Minibinder design against an Actinoplanes restriction endonuclease

The target, an Actinoplanes restriction endonuclease or possibly one domain of it: MNDGYIFYLVGALNREVLAAALTDLTESEVDIGDDGQDDRNWAAPVSCTVTPLIGDLSWHLDIYFTDAVVKTPPTTVAVAFLAARLKTVVAYKEIPLPPSAFWLVDPHGARTRARIYEEDDGYQIDAVERPIAALPLAPVAVIEPWLRS

The starting binder, 94 residues long: GREEKRAERQRTAREALEIVEAFLDREGIDHTTDEDGAVATADPEGRPPFVIVVDLANDDEGRVVVVISLAGTSRFLIFPPPSDITDEALEKLI

Predicted starting complex, target first:
């Protein structure tokens, strides 16, 4: 749980902004790169592996902490901070089950439940509980009980 | 396309949900089901109420599979077709 974060971005990724945001959030040195990059510094206190996605989600962020990390804010704090700094919607899972259960957080801190399927041709946002301006075409539906138990 | 995939997901989820509901009926467990596939039970034989969630995922080959989980826990079952869902498996879940 405190070993890092798994986040998904809706929109473009600016690596310099992401690195600065993660540095501010964790007060630690950050290594950012893709999985195939040879010159990664896996010994950095924080490492972030970025992976482009297809479909309704654009980027996967696998953020990993070593024992050298200075601060590890809770996921809900981190996601709201990143959404504001990156000026994009960030998706995350609060719990691993059910597989389609996500939260979305917009740059203003508004949060909604979402149903998102991982398909072989990309991620698909099937529904959001509340409308999000950045996702005007996302269907709105009630998504309630699985997040309370 | 995407439309056909969405329809397949909806049919698969509905079929799985009907199987879970029929199981609960045979067990004599009162329940209510919401639009998103959560089946909430009410006072089943003096045990605490629980919630069964029927959801979907893809296997490693991109095929739609059913994931049935007990909300608030790490317990789950996976079935490729809904017809593979058995009372024995559901009994072990709950």
């Amino acid at each position: 749980m405190n070993d890092g974060y798994i986040f998904y971005l809706v929109g473009a990724l600016n690596r310099e902004v992401l690195a600065a945001a993660l540095t501010d959030l964790t007060e630690s040195e950050v290594d950012i790169g893709d999985d195939g990059q040879d010159d990664r510094n896996w010994a950095a206190p924080v490492s972030c592996t970025v992976t482009p996605l297809i479909g309704d989600l654009s980027w996967h962020l696998d953020i990993y902490f070593t024992d050298a990390v200075v601060k590890t804010p809770p996921t809900t704090v981190a996601v709201a901070f990143l959404a504001a700094r990156l000026k994009t919607v960030v998706a995350y899972k609060e719990i691993p089950l059910p597989p389609s259960a996500f939260w979305l957080v917009d740059p203003h801190g508004a949060r909604t439940r979402a149903r998102i399927y991982e398909e072989d041709d990309g991620y698909q946002i099937d529904a959001v509980e509340r409308p999000i301006a950045a996702l005007p075409l996302a269907p709105v539906a009630v998504i309630e009980p699985w997040l309370r138990s | 396309g995407r439309e056909e995939k969405r329809a397949e997901r909806q049919r698969t989820a509905r079929e799985a949900l009907e199987i879970v509901e029929a199981f609960l009926d045979r067990e004599g467990i009162d329940h209510t089901t919401d639009e998103d596939g959560a089946v909430a039970t009410a006072d089943p034989e003096g045990r605490p109420p629980f919630v069964i969630v029927v959801d979907l995922a893809n296997d490693d080959e991109g095929r739609v599979v059913v994931v049935i989980s007990l909300a608030g826990t790490s317990r789950f079952l996976i079935f490729p077709p809904p017809s593979d869902i058995t009372d024995e498996a559901l009994e072990k879940l709950i």

The site on the target combines acidic strand residues (Glu118, Glu119, Asp126), neighbouring Arg115 and Tyr117, and nonpolar loop residues (Leu97, Pro98, Pro99, Pro145, Trp146). The binder meets it with its first helix, several strands and a loop. All structures and binding effects here are computed, and none is measured. Each variant is compared with the parent sequence, the best design up to that point.

The first variant changes binder alanine 38 to arginine and valine 53 to threonine. Ala38 rests on the target's Pro145, and Val53 on Pro98 and Trp146. Introduce both and the prediction is a decline in binding. No reliable bound arrangement emerges. Both mutations bring polar groups to nonpolar surfaces, and either could be responsible.

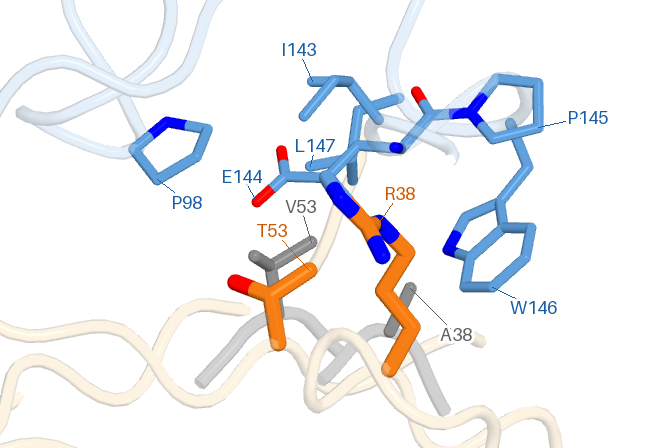
Alanine 38 to arginine and valine 53 to threonine near target Pro98, Pro145 and Trp146, with old side chains gray, new ones orange and target residues blue. Throughout, dashed lines are the polar contacts of just the one model drawn; the text follows the consensus of the predictions, so the two can differ.

Next come aspartate 55 to proline and alanine 71 to proline. Asp55 lies against the target's Pro98, Pro99 and Ser100, hydrogen bonding to the serine's backbone and side chain, while Ala71 has no regular partner. The mutant's predicted binding is diminished. Its placement is uncertain, perhaps because proline cannot supply those hydrogen bonds and fits strands poorly.

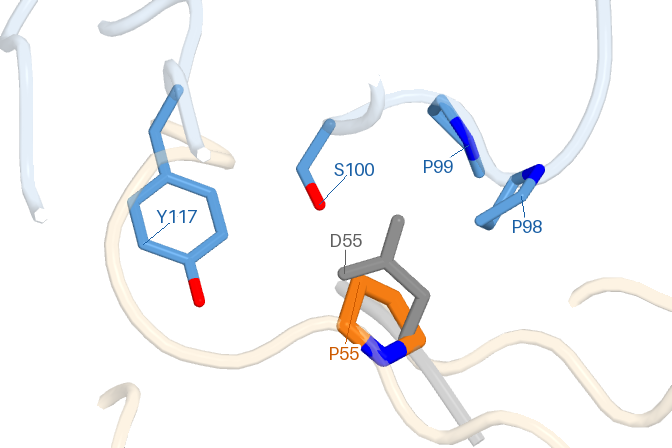
Aspartate 55 to proline, overlaid on the parent pose, near target Pro98, Pro99 and Ser100.

Alanine 38 to proline and aspartate 55 to glycine alter the residues touching the target's Pro145 and its Pro98 to Ser100 loop, respectively. Placed in the parent sequence, they shift modelled binding unfavorably. The binder finds no dependable position. Losing the aspartate's hydrogen bonds is a plausible cause, though the proline may also distort its loop.

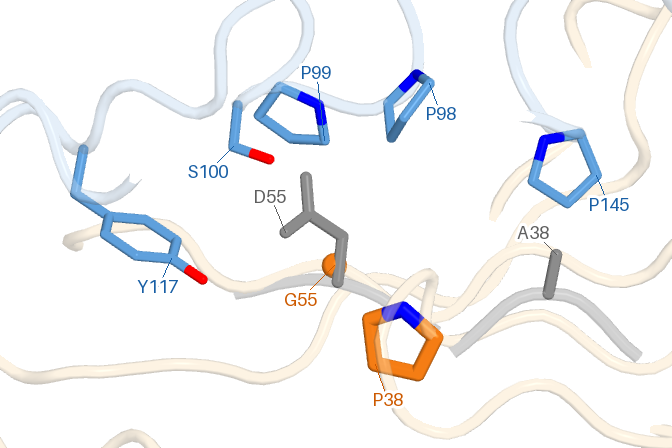
Aspartate 55 to glycine and alanine 38 to proline, overlaid on the parent pose, near target Ser100 and Pro145.

Alanine 57 to glycine removes a methyl group that sits against the target's Pro99. This variant is predicted to associate less readily than the parent sequence. The complex is poorly defined, suggesting that in this background the small contact, or alanine's stiffer backbone, matters.

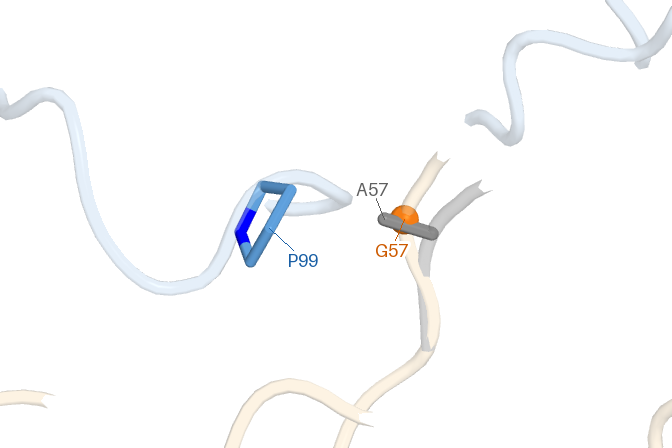
Alanine 57 to glycine beside target Pro99.

Glutamine 10 to glutamate and alanine 13 to lysine change first-helix positions with no consistent target contact. Given these mutations, predicted binding rises sharply, and both are carried forward. Glu10 still has no partner, and Lys13 lies near the like-charged target Arg115, so the contacts do not explain the gain. Glutamate and lysine three residues apart might stabilize the helix.

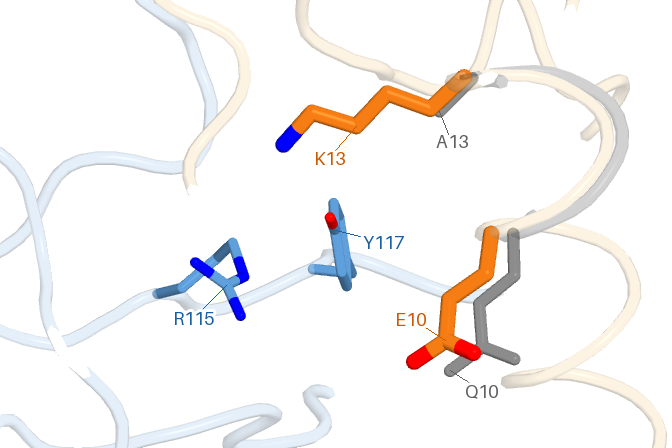
Alanine 13 to lysine and glutamine 10 to glutamate near target Arg115 and Tyr117.

Binder Arg2 now forms a salt bridge with the target's Asp56 and touches Gln124, while Ala57 still meets Pro99. Introduce arginine 2 to tyrosine and alanine 57 to arginine, and the result is a large predicted decline in binding. No convincing complex forms. Tyrosine gives up the charge pair, and arginine may be too bulky beside Pro99.

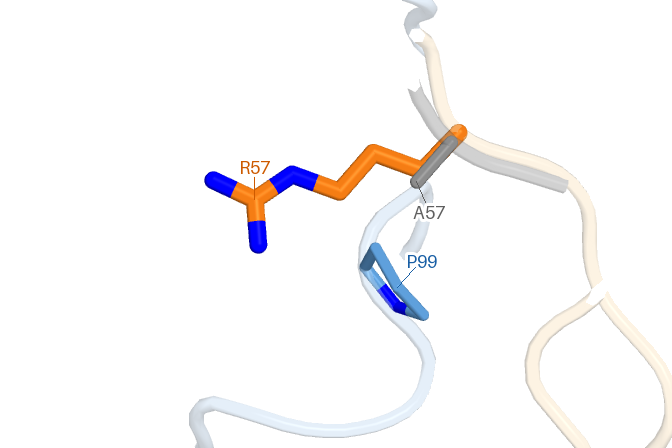
Alanine 57 to arginine, overlaid on the parent pose, beside target Pro99.

Asparagine 58 to glycine replaces a residue that hydrogen bonds to the backbone of target Glu118. The mutant's computed binding is greatly diminished. Its position on the target is unresolved. This lone mutation shows that the position matters, probably through the hydrogen bond or because glycine loosens the strand.

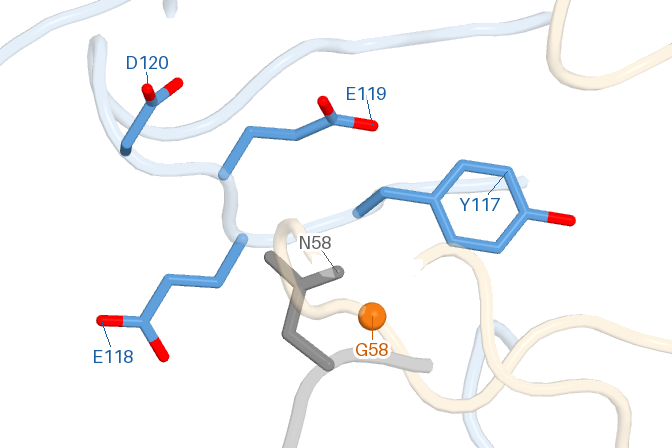
Asparagine 58 to glycine near target Tyr117, Glu118 and Glu119.

Arginine 9 to methionine is paired with valine 51 to phenylalanine. Arg9 lies along the target's Tyr117 and forms a salt bridge with Glu119, and Val51 touches Trp146. In the parent sequence, the pair shifts predicted binding strongly for the worse. The model cannot place the binder with confidence. Methionine lacks the charge that suits Glu119, and phenylalanine may crowd Trp146.

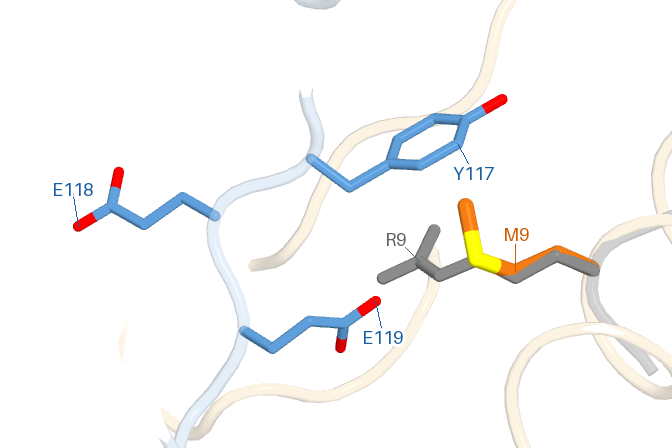
Arginine 9 to methionine, overlaid on the parent pose, near target Tyr117 and Glu119.

Aspartate 43 to arginine and valine 64 to leucine affect a loop and a strand position, neither regularly touching the target. The variant is expected to associate more readily, and becomes the parent sequence. The new residues also stay clear of the target. Elsewhere, binder Lys5 gains a salt bridge to Asp120, Arg9 one to Asp126, and Lys13 a hydrogen bond to Tyr117, while binder Asp36 loses its packing against Ile143. The benefit is presumably indirect, perhaps through the fold or a more positive overall charge.

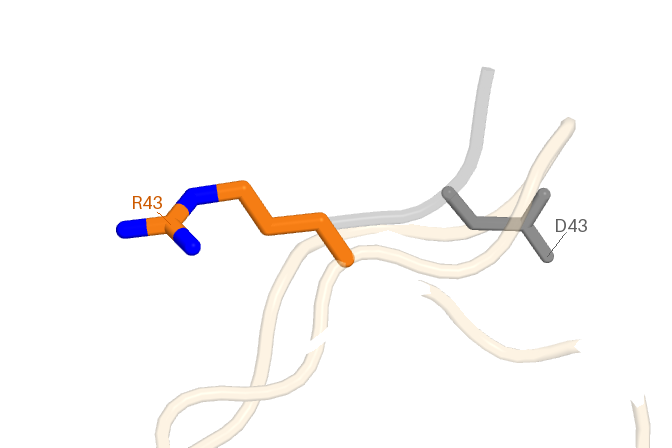
Aspartate 43 to arginine, with no target residue close enough to draw.

Lysine 5 to glutamate and arginine 9 to methionine replace residues that pair with target acids: Lys5 with Asp120 and Asp121, Arg9 with Glu119 and Asp126. Given both, modelled binding drops steeply. No credible pose remains, probably because the helix loses positive charge and presents an acid to an acidic surface.

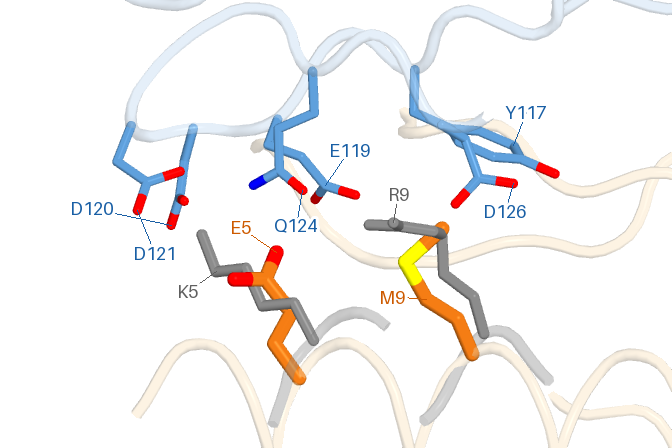
Arginine 9 to methionine and lysine 5 to glutamate, overlaid on the parent pose, near target Glu119, Asp120, Asp121 and Asp126.

Binder Gly37 sits in a loop without a lasting target contact. Introduce glycine 37 to proline and the prediction is an improvement in binding, so the mutation is kept. Pro37 nestles against the target's Val142, Ile143 and Pro145. Its ring likely adds nonpolar contact while stiffening the loop.

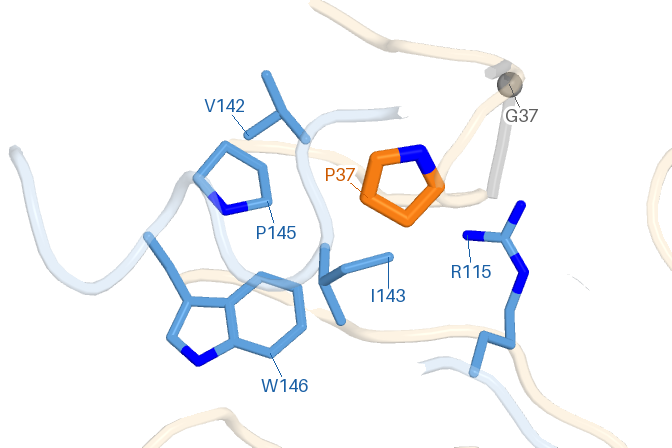
Glycine 37 to proline, with the old binder overlaid on the new pose, near target Val142, Ile143 and Pro145.

Lysine 5 to arginine comes with lysine 13 to leucine. Lys5 touches the target's Glu119 and pairs with Asp120 and Asp121, and Lys13 hydrogen bonds to Tyr117 near Arg115. The mutant's predicted binding is diminished. Arg5 pairs with Glu119 instead of the aspartates, Leu13 only grazes Tyr117, and binder Arg2 takes over from Arg9 in hydrogen bonding to Gln124. The lost lysine contacts seem to outweigh any relief of repulsion from Arg115.

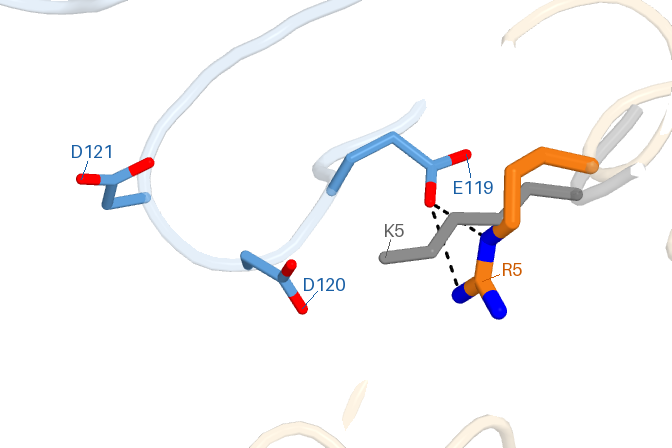
Lysine 5 to arginine near target Glu119, Asp120 and Asp121.

Glycine 1 to serine accompanies alanine 57 to glycine. Gly1 has no regular partner, and Ala57 rests on the target's Pro99. Placed in the parent sequence, they shift computed binding favorably, and both are carried forward. Ser1 stays free and Gly57 hardly reaches Pro99, but binder Asn58 regains its hydrogen bond to the Glu118 backbone. Glycine may let the strand adjust. It fared worse alone in the starting design, so the serine or the intervening mutations apparently matter.

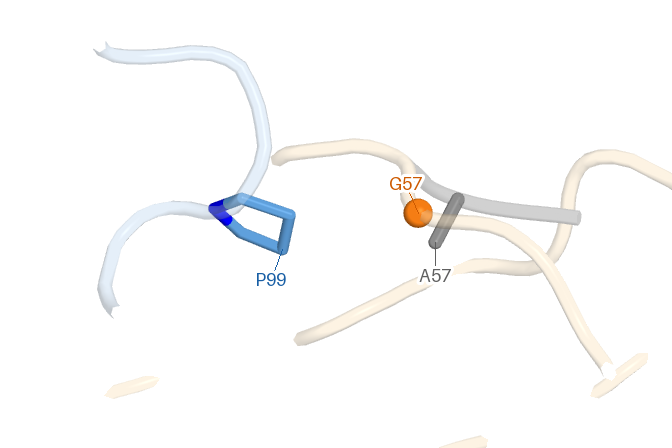
Alanine 57 to glycine next to target Pro99.

Lysine 5 to phenylalanine and leucine 56 to alanine replace, respectively, the partner of target Asp120 and Asp121 and a side chain leaning on target Tyr117. The variant is predicted to associate far less readily. Its binding mode is unclear. Phenylalanine cannot form salt bridges, and alanine is probably too short to cover the tyrosine.

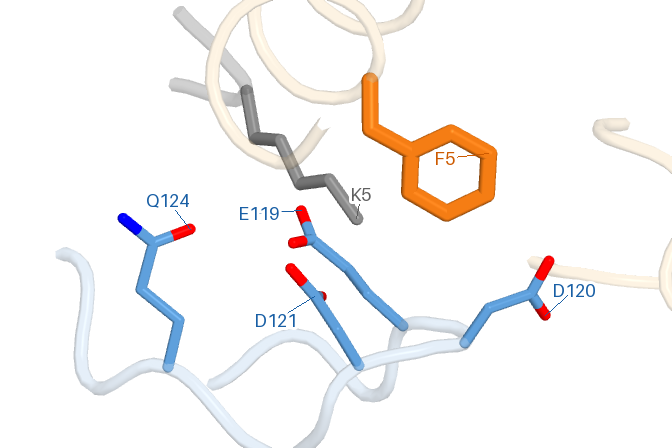
Lysine 5 to phenylalanine near target Glu119, Asp120 and Asp121.

Arginine 2 to lysine and lysine 5 to glutamate alter the residues paired with the target's Asp56 and with its Asp120 and Asp121. Given these, predicted binding falls heavily. The binder has no well-defined position. Position 2 keeps its charge, making the reversal at position 5 the likelier cause, although it is never tested alone.

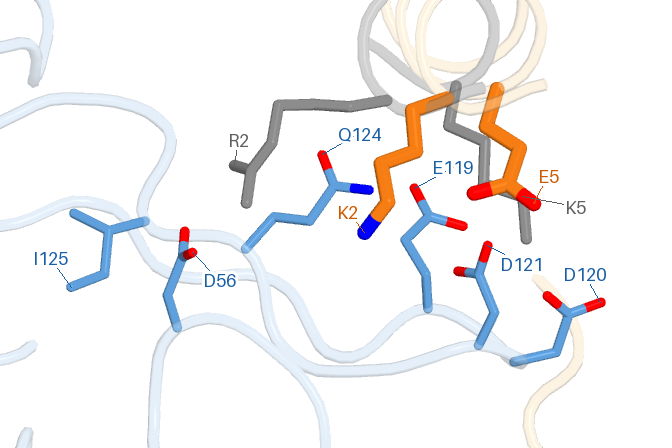
Arginine 2 to lysine and lysine 5 to glutamate, overlaid on the parent pose, near target Asp56, Asp120 and Asp121.

Binder Pro37 now contacts the target's Val142, Pro145 and Trp146, and Asp55 hydrogen bonds to Ser100 and Tyr117. Introduce proline 37 to glutamate and aspartate 55 to glutamine, and a large decline in binding is predicted. No trustworthy complex results. Glutamate puts charge against a nonpolar patch, and glutamine may be too long for the aspartate's hydrogen bonds.

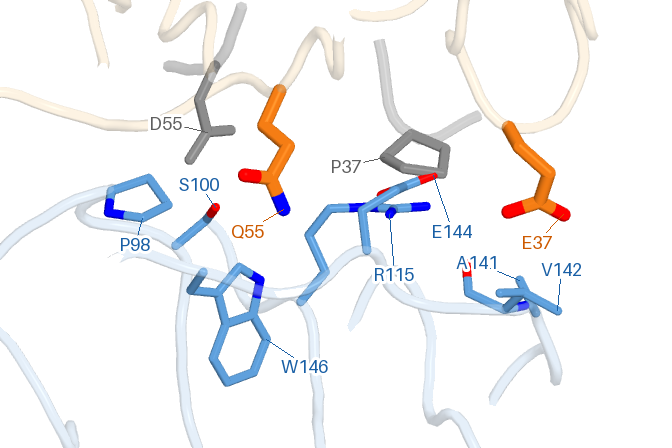
Aspartate 55 to glutamine and proline 37 to glutamate near target Ser100, Val142 and Trp146.

Proline 37 to valine changes the residue on that same patch, and valine 67 to phenylalanine changes one touching target Pro99. The mutant's modelled binding is much diminished. Val37 meets the target's Glu144 instead, Phe67 touches Leu97 and Pro99, and binder Asp36 loses its salt bridge to Arg115. The loop may need proline's shape, or the larger ring at 67 may displace the binder.

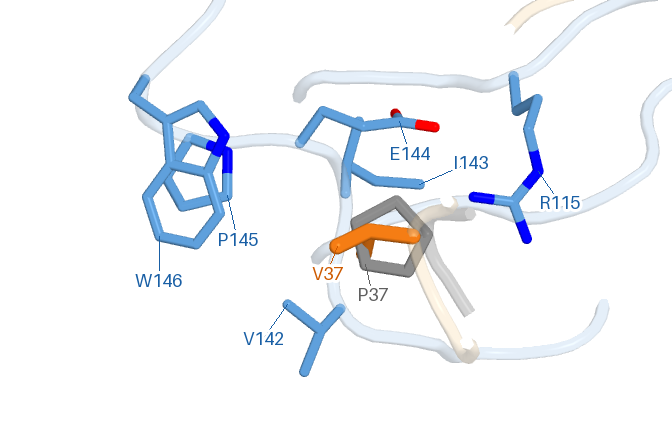
Proline 37 to valine near target Arg115, Val142, Glu144 and Pro145.

Glutamate 10 to aspartate shortens a residue near the like-charged target Asp126, and aspartate 55 to threonine replaces the partner of Ser100 and Tyr117. In the parent sequence, they shift predicted binding very unfavorably. The binder moves: Asp10 has no steady partner, and Thr55 touches Pro98 and Glu144 without the former hydrogen bonds. Binder Lys5 gains a salt bridge to Glu119, and Pro37 and Val53 reach Glu144, but Arg6 and Lys13 lose hydrogen bonds to the Asp126 backbone and Tyr117. Asp55 may therefore help hold the whole binder in register.

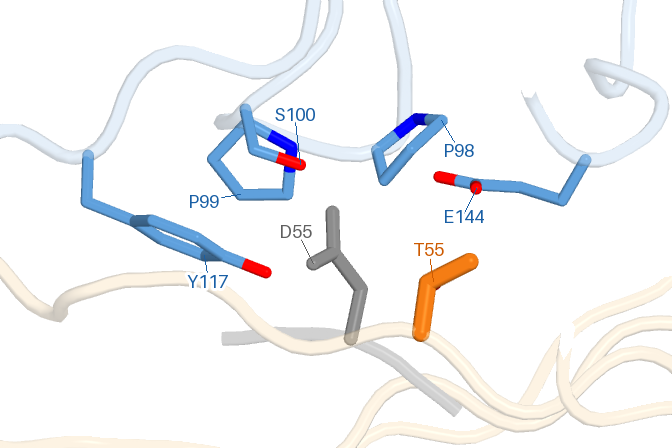
Aspartate 55 to threonine near target Pro98, Ser100, Tyr117 and Glu144.

The best design overall carries Ser1, Glu10, Lys13, Pro37, Arg43, Gly57 and Leu64. It has a confidently modelled interface and is predicted to bind far better than the start.

Its sequence: SREEKRAERERTKREALEIVEAFLDREGIDHTTDEDPAVATARPEGRPPFVIVVDLGNDDEGRLVVVISLAGTSRFLIFPPPSDITDEALEKLI

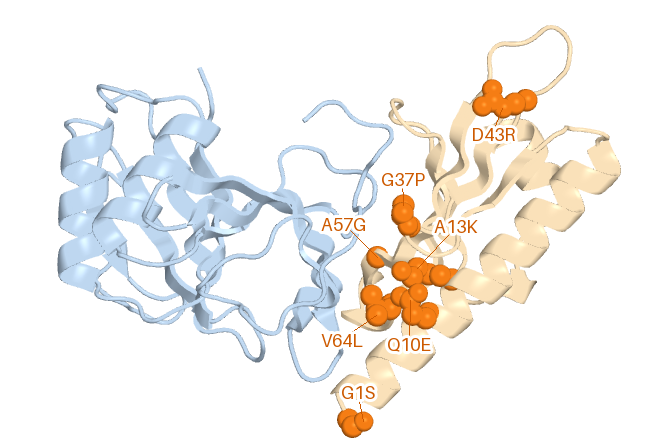
The final complex, with the target pale blue, the binder pale orange and side chains that differ from the start as orange spheres.

Against this target, the predictions favor a positively charged helix face: binder Arg2 toward Asp56, Lys5 toward Asp120 and Asp121, and Arg6 and Arg9 toward Asp126, with Arg9 also reaching Glu119. They favor short polar side chains on the third strand, Asp55 for the target's Ser100 and Tyr117 and Asn58 for the Glu118 backbone. Binder Lys13 hydrogen bonds to Tyr117, and Asp36 pairs with Arg115.

The target's nonpolar loops appear to suit compact nonpolar residues, notably binder Pro37 against Val142, Pro145 and Trp146, with Val53 and Val67 against Pro98 and Pro99. Binder Leu56 covers Tyr117, and position 57 stays small. The predictions argue against removing positive charge at 5 or 9, replacing Asp55 or Asn58, and adding bulk or charge against the nonpolar loops. Most of these preferences rest on paired mutations, with Pro37 and Asn58 the best supported individually.